# Mutating a minibinder against an Allisonella universal stress protein

The target is a nucleotide-binding universal stress protein of the UspA family from Allisonella, or possibly one domain of it. The site comprises the edge of a strand and the surrounding helices and loops.

Target sequence: MAIQRILVPVDGSVEASAAFEKAMEIARLADAEVIVAYVMDIRKKMSTFEKLTGEKEACTQDEVEEEARPVLAPFRKKAGAGSRIRCVAAAGAPSLTITALAHKLDVQLVVMGNRGSGGMKRFMTGSVSQYVLENAFCPVMIVKNPEAMKKKKEKEEWEEQFYPSRLAERNGKKNQ

Starting binder: SDIEVILFEQTSDELLEAFKAEQKIYKELYEEAKEEGDEEAMEEIEEAMEEHNAFMEQFMAYVYNQ

This is the structural model for those sequences.
């Protein structure tokens, strides 16, 4: 199976940036296009309900583009000249919309961040990535937050410090 | 323009189904964190669950009280 298009949902978080860097690495190896996507999250704006459930024009293209541009522009700069990158903006419930984008754009891989121990107010929560894992028709890669991995290592080292006697008991036979 | 805008038509039923699926996922993530003893993750997930549940109540009230 040839990877031709990789979808990278972004929301401005460190987790999304880490996912983007991994996707660019894969795309270089596979000679694939990277599609960086921003979803305007209707769940965080009560007035958006009326646009989605009762309006012919749920969200205008201009509204979506205006919100997406500051989030997407940095990724185009990071990709650099000569990179095969597309910037896509959509609106809706992020979990549903990311899944729909993957299908509509016929991507072969979705690369997205996982929520770290940080803030809770980004659409890239653990529930969004898990929903995409369960519902996408293509492979999904979850890129872990480096800071969360650092904290996990520190916790494991602390626990190892508390149980040195178990290791010493095993090695006691060597000392005799 | 350099940004391609793609708009989907998402019905109230499709949105509600997705929100319910996310609610179940939050519960699963919480139980997994509990089994691992990861109290920081449990607290973060619980806050996210509370926000999600409050949102679902507002959404259902809007859809079914219209």
């Amino acid at each position: 199976m040839a990877i031709q298009r990789i979808l990278v949902p972004v929301d401005g978080s460190v987790e999304a940036s880490a996912a983007f860097e991994k996707a660019m690495e894969i795309a270089r190896l596979a000679d694939a296009e990277v599609i960086v996507a921003y979803v305007m999250d209707i769940r965080k704006k009560m007035s958006t309900f009326e646009k989605l459930t009762g309006e012919k024009e749920a969200c205008t293209q201009d509204e979506v583009e205006e919100e997406a541009r500051p989030v997407l522009a940095p990724f185009r700069k990071k990709a650099g000249a000569g990179s095969r990158i597309r910037c896509v903006a959509a609106a809706g419930a992020p979990s549903l919309t990311i899944t729909a984008l993957a299908h509509k754009l016929d991507v072969q891989l979705v690369v997205m961040g996982n929520r770290g121990s940080g803030g809770m107010k980004r659409f890239m929560t653990g529930s969004v990535s898990q929903y995409v894992l369960e519902n996408a028709f293509c492979p999904v890669m979850i890129v872990k937050n480096p800071e969360a991995m650092k904290k996990k290592k520190e916790k494991e080292e602390w626990e190892e410090q508390f149980y040195p006697s178990r290791l010493a008991e095993r090695n006691g036979k060597k000392n005799q | 323009s350099d940004i391609e805008v793609i708009l989907f038509e998402q019905t109230s039923d499709e949105l509600l189904e997705a929100f319910k699926a996310e609610q179940k996922i939050y519960k699963e993530l919480y139980e997994e964190a509990k089994e691992e003893g990861d109290e920081e993750a449990m607290e973060e997930i619980e806050e996210a669950m509370e926000e999600h549940n409050a949102f679902m109540e507002q959404f259902m009230a809007y859809v079914y009280n219209q």

The 66-residue binder lays an extended N-terminal segment along the target's Cys87–Ala89 strand, while its two helices reach the surfaces around target Tyr131 and Phe49. All structures and binding outcomes here are computed, not measured. Each variant is built on and compared with the current lead, initially the starting binder.

## Phe59→Leu

Phe59→Leu, in the binder's second helix, is predicted to be harmful. Leucine still touches target Phe49, but the binder's neighbouring Phe55 loses its contact with that ring. The smaller, non-aromatic side chain may support this cluster less well, and Phe59 stays.

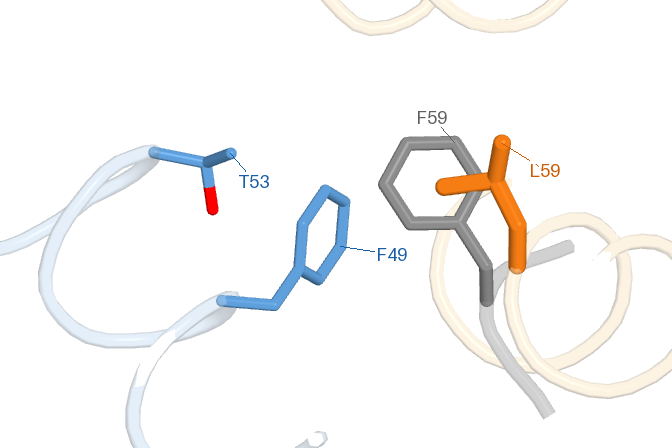
Phe59→Leu beside target Phe49 and Thr53, with the old side chain gray, the new one orange and target residues blue. These views use one predicted model apiece and draw its polar contacts as dashes; the discussion ignores those that don't recur across predictions.

## Val5→Ile

In the N-terminal segment, Val5→Ile is predicted to be harmless. Both side chains rest against target Gln61, Val64 and Glu65, so the added carbon finds no new partner. The current lead keeps valine.

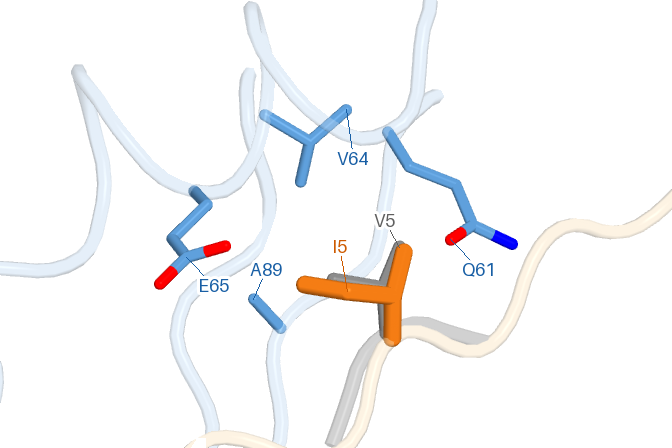
Val5→Ile with target Gln61, Val64, Glu65 and Ala89.

## Glu22→Met/Glu40→Asp/Glu44→Asn

The prediction for Glu22→Met/Glu40→Asp/Glu44→Asn is harmful. In the first helix, residue 22 gives up a salt bridge to target Arg43 and a hydrogen bond to Ser95, lying instead against Ser127, Val128 and Tyr131. In the second, residue 40 has no lasting contact in either form, and residue 44 leaves target Ser117 to graze Lys121. Binder Phe55 and Phe59 also lose target Phe49. No single mutation can be blamed, and none is kept.

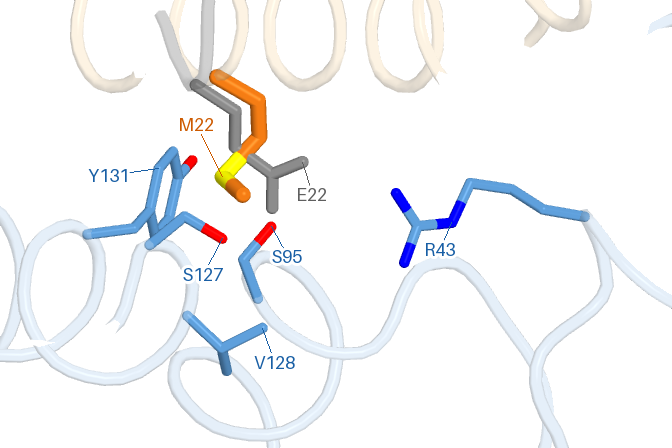
Glu22→Met with target Arg43, Ser95, Ser127, Val128 and Tyr131.

## Gln10→Phe/Ala18→Met/Glu28→Arg

Gln10→Phe/Ala18→Met/Glu28→Arg is predicted to be helpful. Residue 10, in the N-terminal segment, trades hydrogen bonds to target Thr97 and the Ala93 backbone for nonpolar contact with Ala100, while keeping Leu96. In the first helix, Met18 adds target Ser95 to the Leu96 and Tyr131 that alanine touched. Arg28 forms a salt bridge with target Glu134, where glutamate had placed like charges together.

Greater hydrophobic burial and better charge pairing are both plausible causes, but their shares cannot be separated. This variant becomes the current lead.

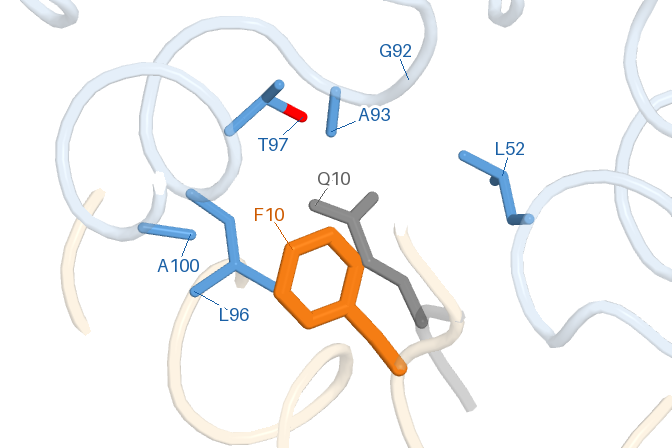
Gln10→Phe with target Ala93, Leu96, Thr97 and Ala100.

## Ile6→Val

Shortening a side chain in the N-terminal segment, Ile6→Val, is predicted to be harmless. Valine loses target Val88 but retains Leu101, Lys104 and the backbone hydrogen bond to Ala89, which apparently suffice. With nothing gained, Ile6 remains.

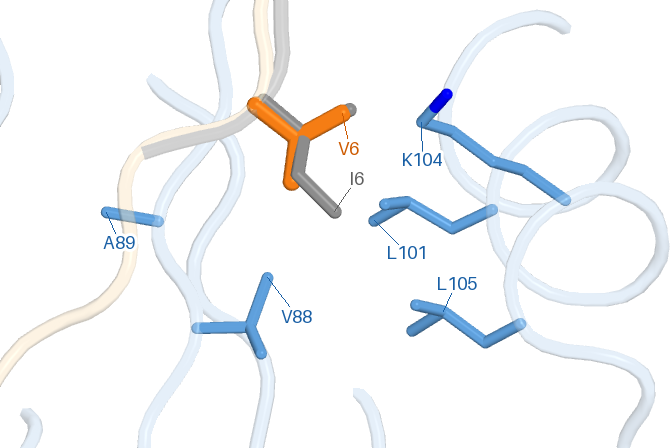
Ile6→Val with target Val88, Ala89, Leu101, Lys104 and Leu105.

## Leu15→Val

Leu15→Val, in the first helix, also comes out as harmless in the prediction. Leucine sits against target Leu52, Thr53 and Leu96, which valine only brushes. New contacts elsewhere may compensate, including a backbone hydrogen bond from binder Phe10 to target Thr53. The current lead is unchanged.

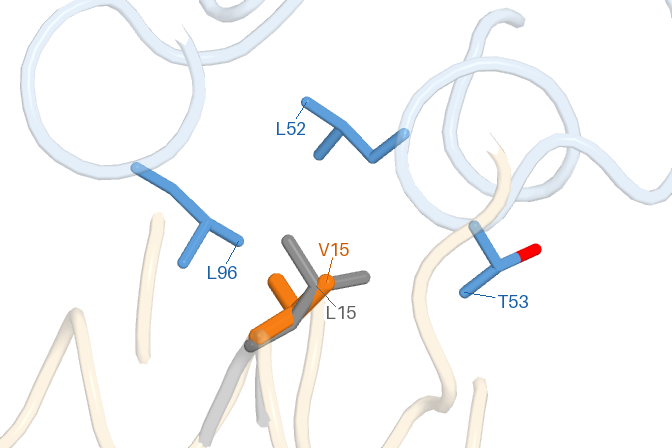
Leu15→Val with target Leu52, Thr53 and Leu96.

## Glu22→Ile

Glu22→Ile is predicted to be helpful. The first helix gives up its salt bridge to target Arg43 and hydrogen bond to Ser95, and isoleucine settles against Ser127 and Tyr131. Binder Tyr26 now reaches target Phe123, while binder Glu44 gains contact with Gly119 and a salt bridge to Arg122.

A compact hydrophobic side chain may seat the helices better than glutamate does. Methionine touched much the same surface in a harmful variant, but it came with other mutations, including the loss of Glu44, and on an earlier lead. Ile22 is carried forward into the current lead.

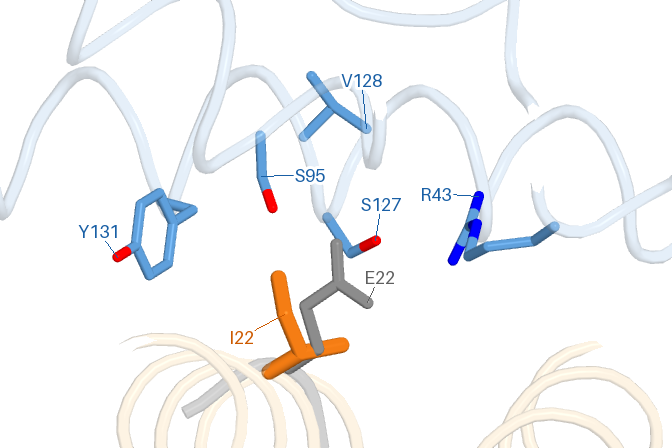
Glu22→Ile with target Arg43, Ser95, Ser127, Val128 and Tyr131.

## Met18→Phe

A harmful effect is predicted for Met18→Phe in the first helix. The ring keeps target Leu96 and Tyr131 and adds Ala93. However, binder Leu15 loses target Leu96, Ile22 loses Ser127, and Tyr26 loses Phe123. A rigid ring may displace the helix where flexible methionine adapts, so Met18 stays.

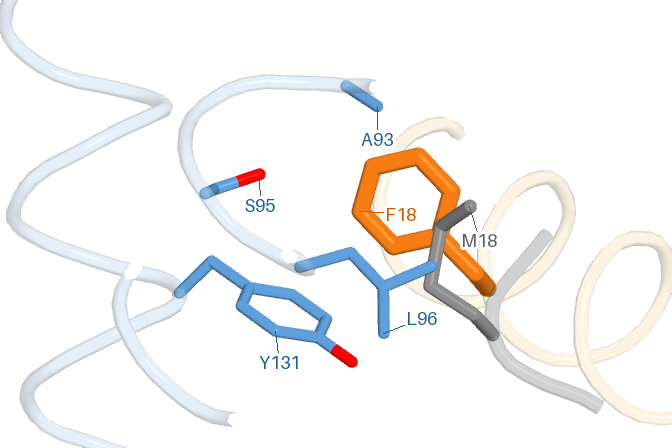
Met18→Phe with target Ala93, Ser95, Leu96 and Tyr131.

## Ile6→Met/Glu47→Met/Phe55→Tyr

Together, Ile6→Met/Glu47→Met/Phe55→Tyr are predicted to be harmless. Met6 keeps target Val88, Leu101 and the backbone bond to Ala89, exchanging Lys104 for Leu105. In the second helix, residue 47 touches target Met120 as either glutamate or methionine. Tyr55 loses target Thr48, retains Arg43, Phe49 and Leu52, and adds a hydrogen bond to the Arg43 backbone. Opposing effects could be cancelling, and none of the mutations is adopted.

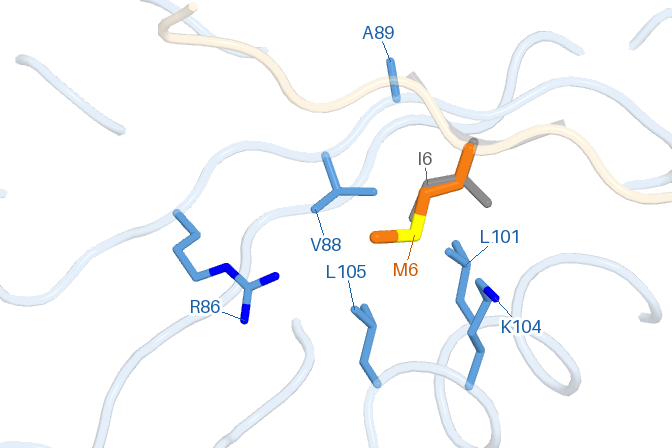
Ile6→Met with target Val88, Ala89, Leu101, Lys104 and Leu105.

## Leu7→Ser

For Leu7→Ser, in the N-terminal segment, the predicted effect is harmless. Leucine only skims target Glu57, Cys59, Gln61, Val64 and Ala91, and serine makes no persistent contact. This side chain seems to contribute little, and the current lead stands.

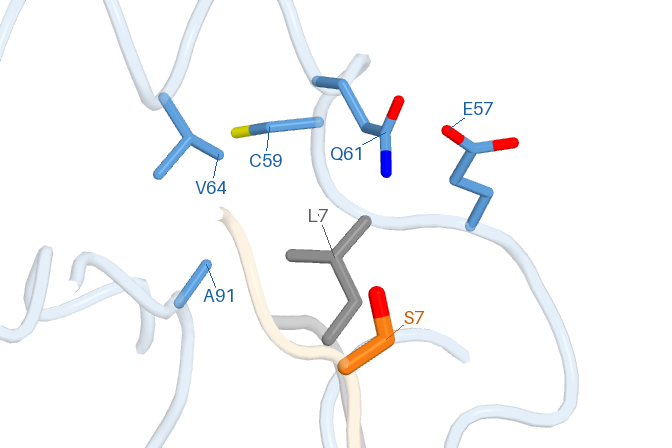
Leu7→Ser with target Glu57, Cys59, Gln61, Val64 and Ala91.

## Tyr62→Pro

Tyr62→Pro is predicted to be very harmful. Late in the second helix, tyrosine lies against target Phe49 and Glu50 and hydrogen-bonds to Glu55. Proline keeps none of this, and binder Leu15 also loses target Leu52, Thr53 and Leu96. Because proline cannot donate a helical backbone hydrogen bond, distortion of the helix may compound the loss of the ring. Tyr62 is retained.

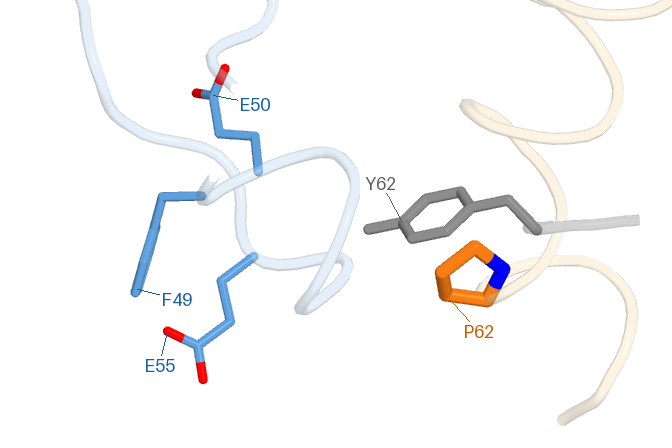
Tyr62→Pro with target Phe49, Glu50 and Glu55.

## Ile3→Pro

Near the N-terminus, Ile3→Pro is predicted to be harmful. Proline keeps target Glu65 and Leu72, loses Arg69, and gains Cys87, Val88 and Ala89. Binder Ser1 gains a backbone hydrogen bond with target Arg76 but loses its bond to Glu65, and binder Asp2 loses both its backbone bond and salt bridge to Arg76. The constrained backbone probably redirects the terminus at the expense of these polar links. Ile3 stays.

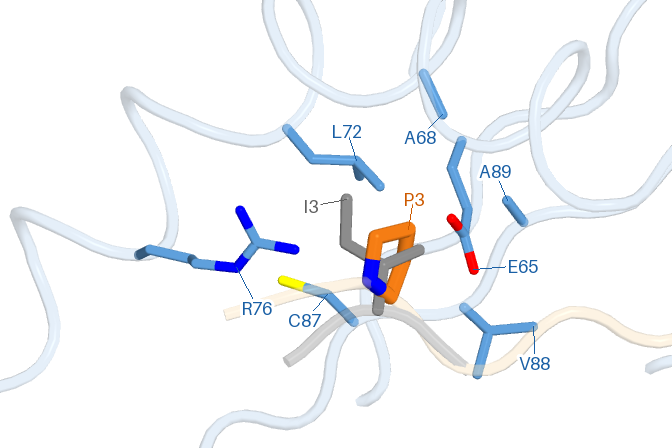
Ile3→Pro with target Glu65, Leu72, Arg76 and Cys87–Ala89.

## Glu9→His

The prediction rates Glu9→His as harmless. Glutamate, in the N-terminal segment, lightly touches target Thr53 and Gly54, whereas histidine rests on Gly54. Neither forms a salt bridge, which may explain why the charge is dispensable. The mutation is not carried forward.

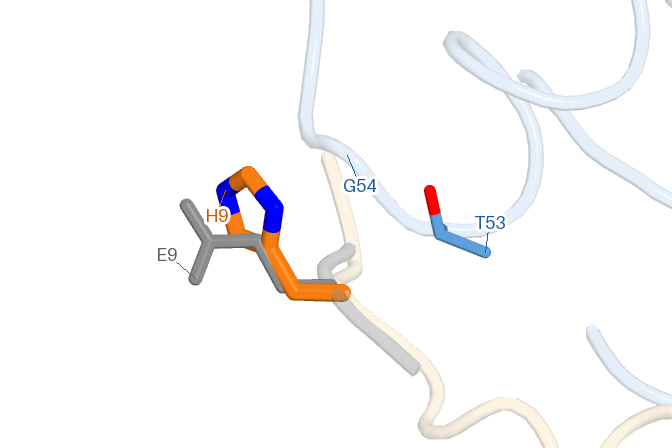
Glu9→His with target Thr53 and Gly54.

## Phe10→Tyr

Adding a hydroxyl through Phe10→Tyr is predicted to be severely harmful. Tyrosine keeps target Leu96 but loses Ala100, hydrogen-bonding to the side chain and backbone of Thr97 and, through its own backbone, to Leu52. Farther away, binder Tyr26, Glu44 and Glu47 lose target Phe123, Gly119 and Met120, respectively.

Accommodating the hydroxyl may shift the whole binder, so that the added hydrogen bonds cost more than they return. Phe10 remains.

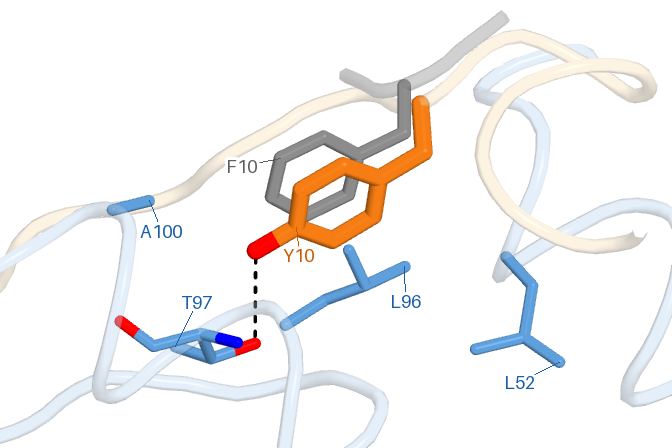
Phe10→Tyr with target Leu52, Leu96, Thr97 and Ala100.

## Phe8→Pro

Phe8→Pro, in the N-terminal segment, is predicted to be harmless. Phenylalanine covers target Thr97, Ala100, Leu101 and Lys104, of which proline keeps only Thr97. Binder Leu7 gains target Ala91 and Phe10 gains Thr97, but the contacts do not fully explain why the ring can be spared. The current lead keeps Phe8.

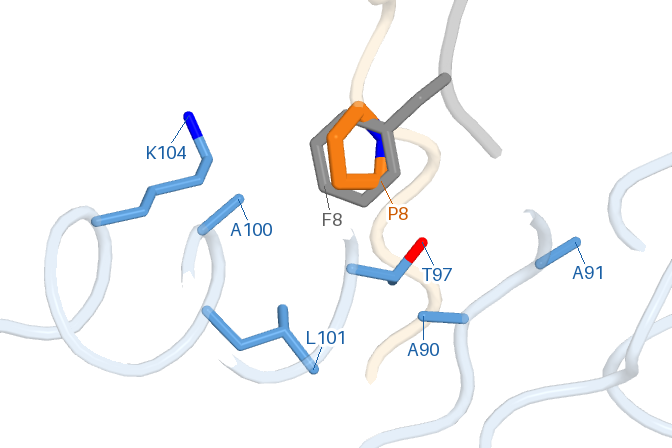
Phe8→Pro with target Thr97, Ala100, Leu101 and Lys104.

## The final design

The best design overall carries Gln10→Phe/Ala18→Met/Glu22→Ile/Glu28→Arg. It is predicted to bind far better than the starting binder, and its interface is modelled with confidence.

Final binder: SDIEVILFEFTSDELLEMFKAIQKIYKRLYEEAKEEGDEEAMEEIEEAMEEHNAFMEQFMAYVYNQ

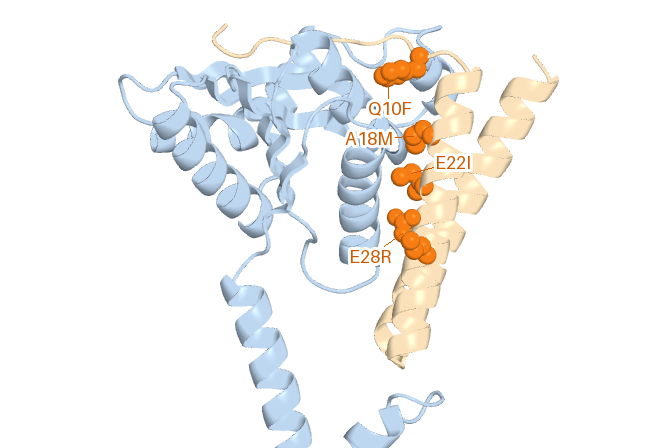
The final complex, with the target pale blue, the binder pale orange and side chains that differ from the start as orange spheres.

## What the target wants from a binder

The predictions favor an extended N-terminal segment whose residues 4 and 6 pair through their backbones with the target's Cys87–Ala89 strand. Isoleucine is preferred to proline at binder position 3, apparently leaving Ser1 and Asp2 placed to engage target Glu65, Arg69 and Arg76.

Across target Leu96, Ala100, Ser127 and Tyr131, they favor well-fitted nonpolar side chains: phenylalanine at binder position 10, flexible methionine at 18 and branched isoleucine at 22. Arginine at 28 complements target Glu134, although its benefit was never isolated. Around target Phe49, they favor aromatic residues, particularly binder Phe59 and Tyr62, with Phe55 alongside.

Binder positions 5 to 9 and 15 tolerate the substitutions tried, without predicted gain. The changes to avoid are tyrosine at 10 and proline at 62 above all, followed by proline at 3, phenylalanine at 18 and leucine at 59. In these models, a new local contact is often a poor trade when neighbouring residues lose their hold on the target.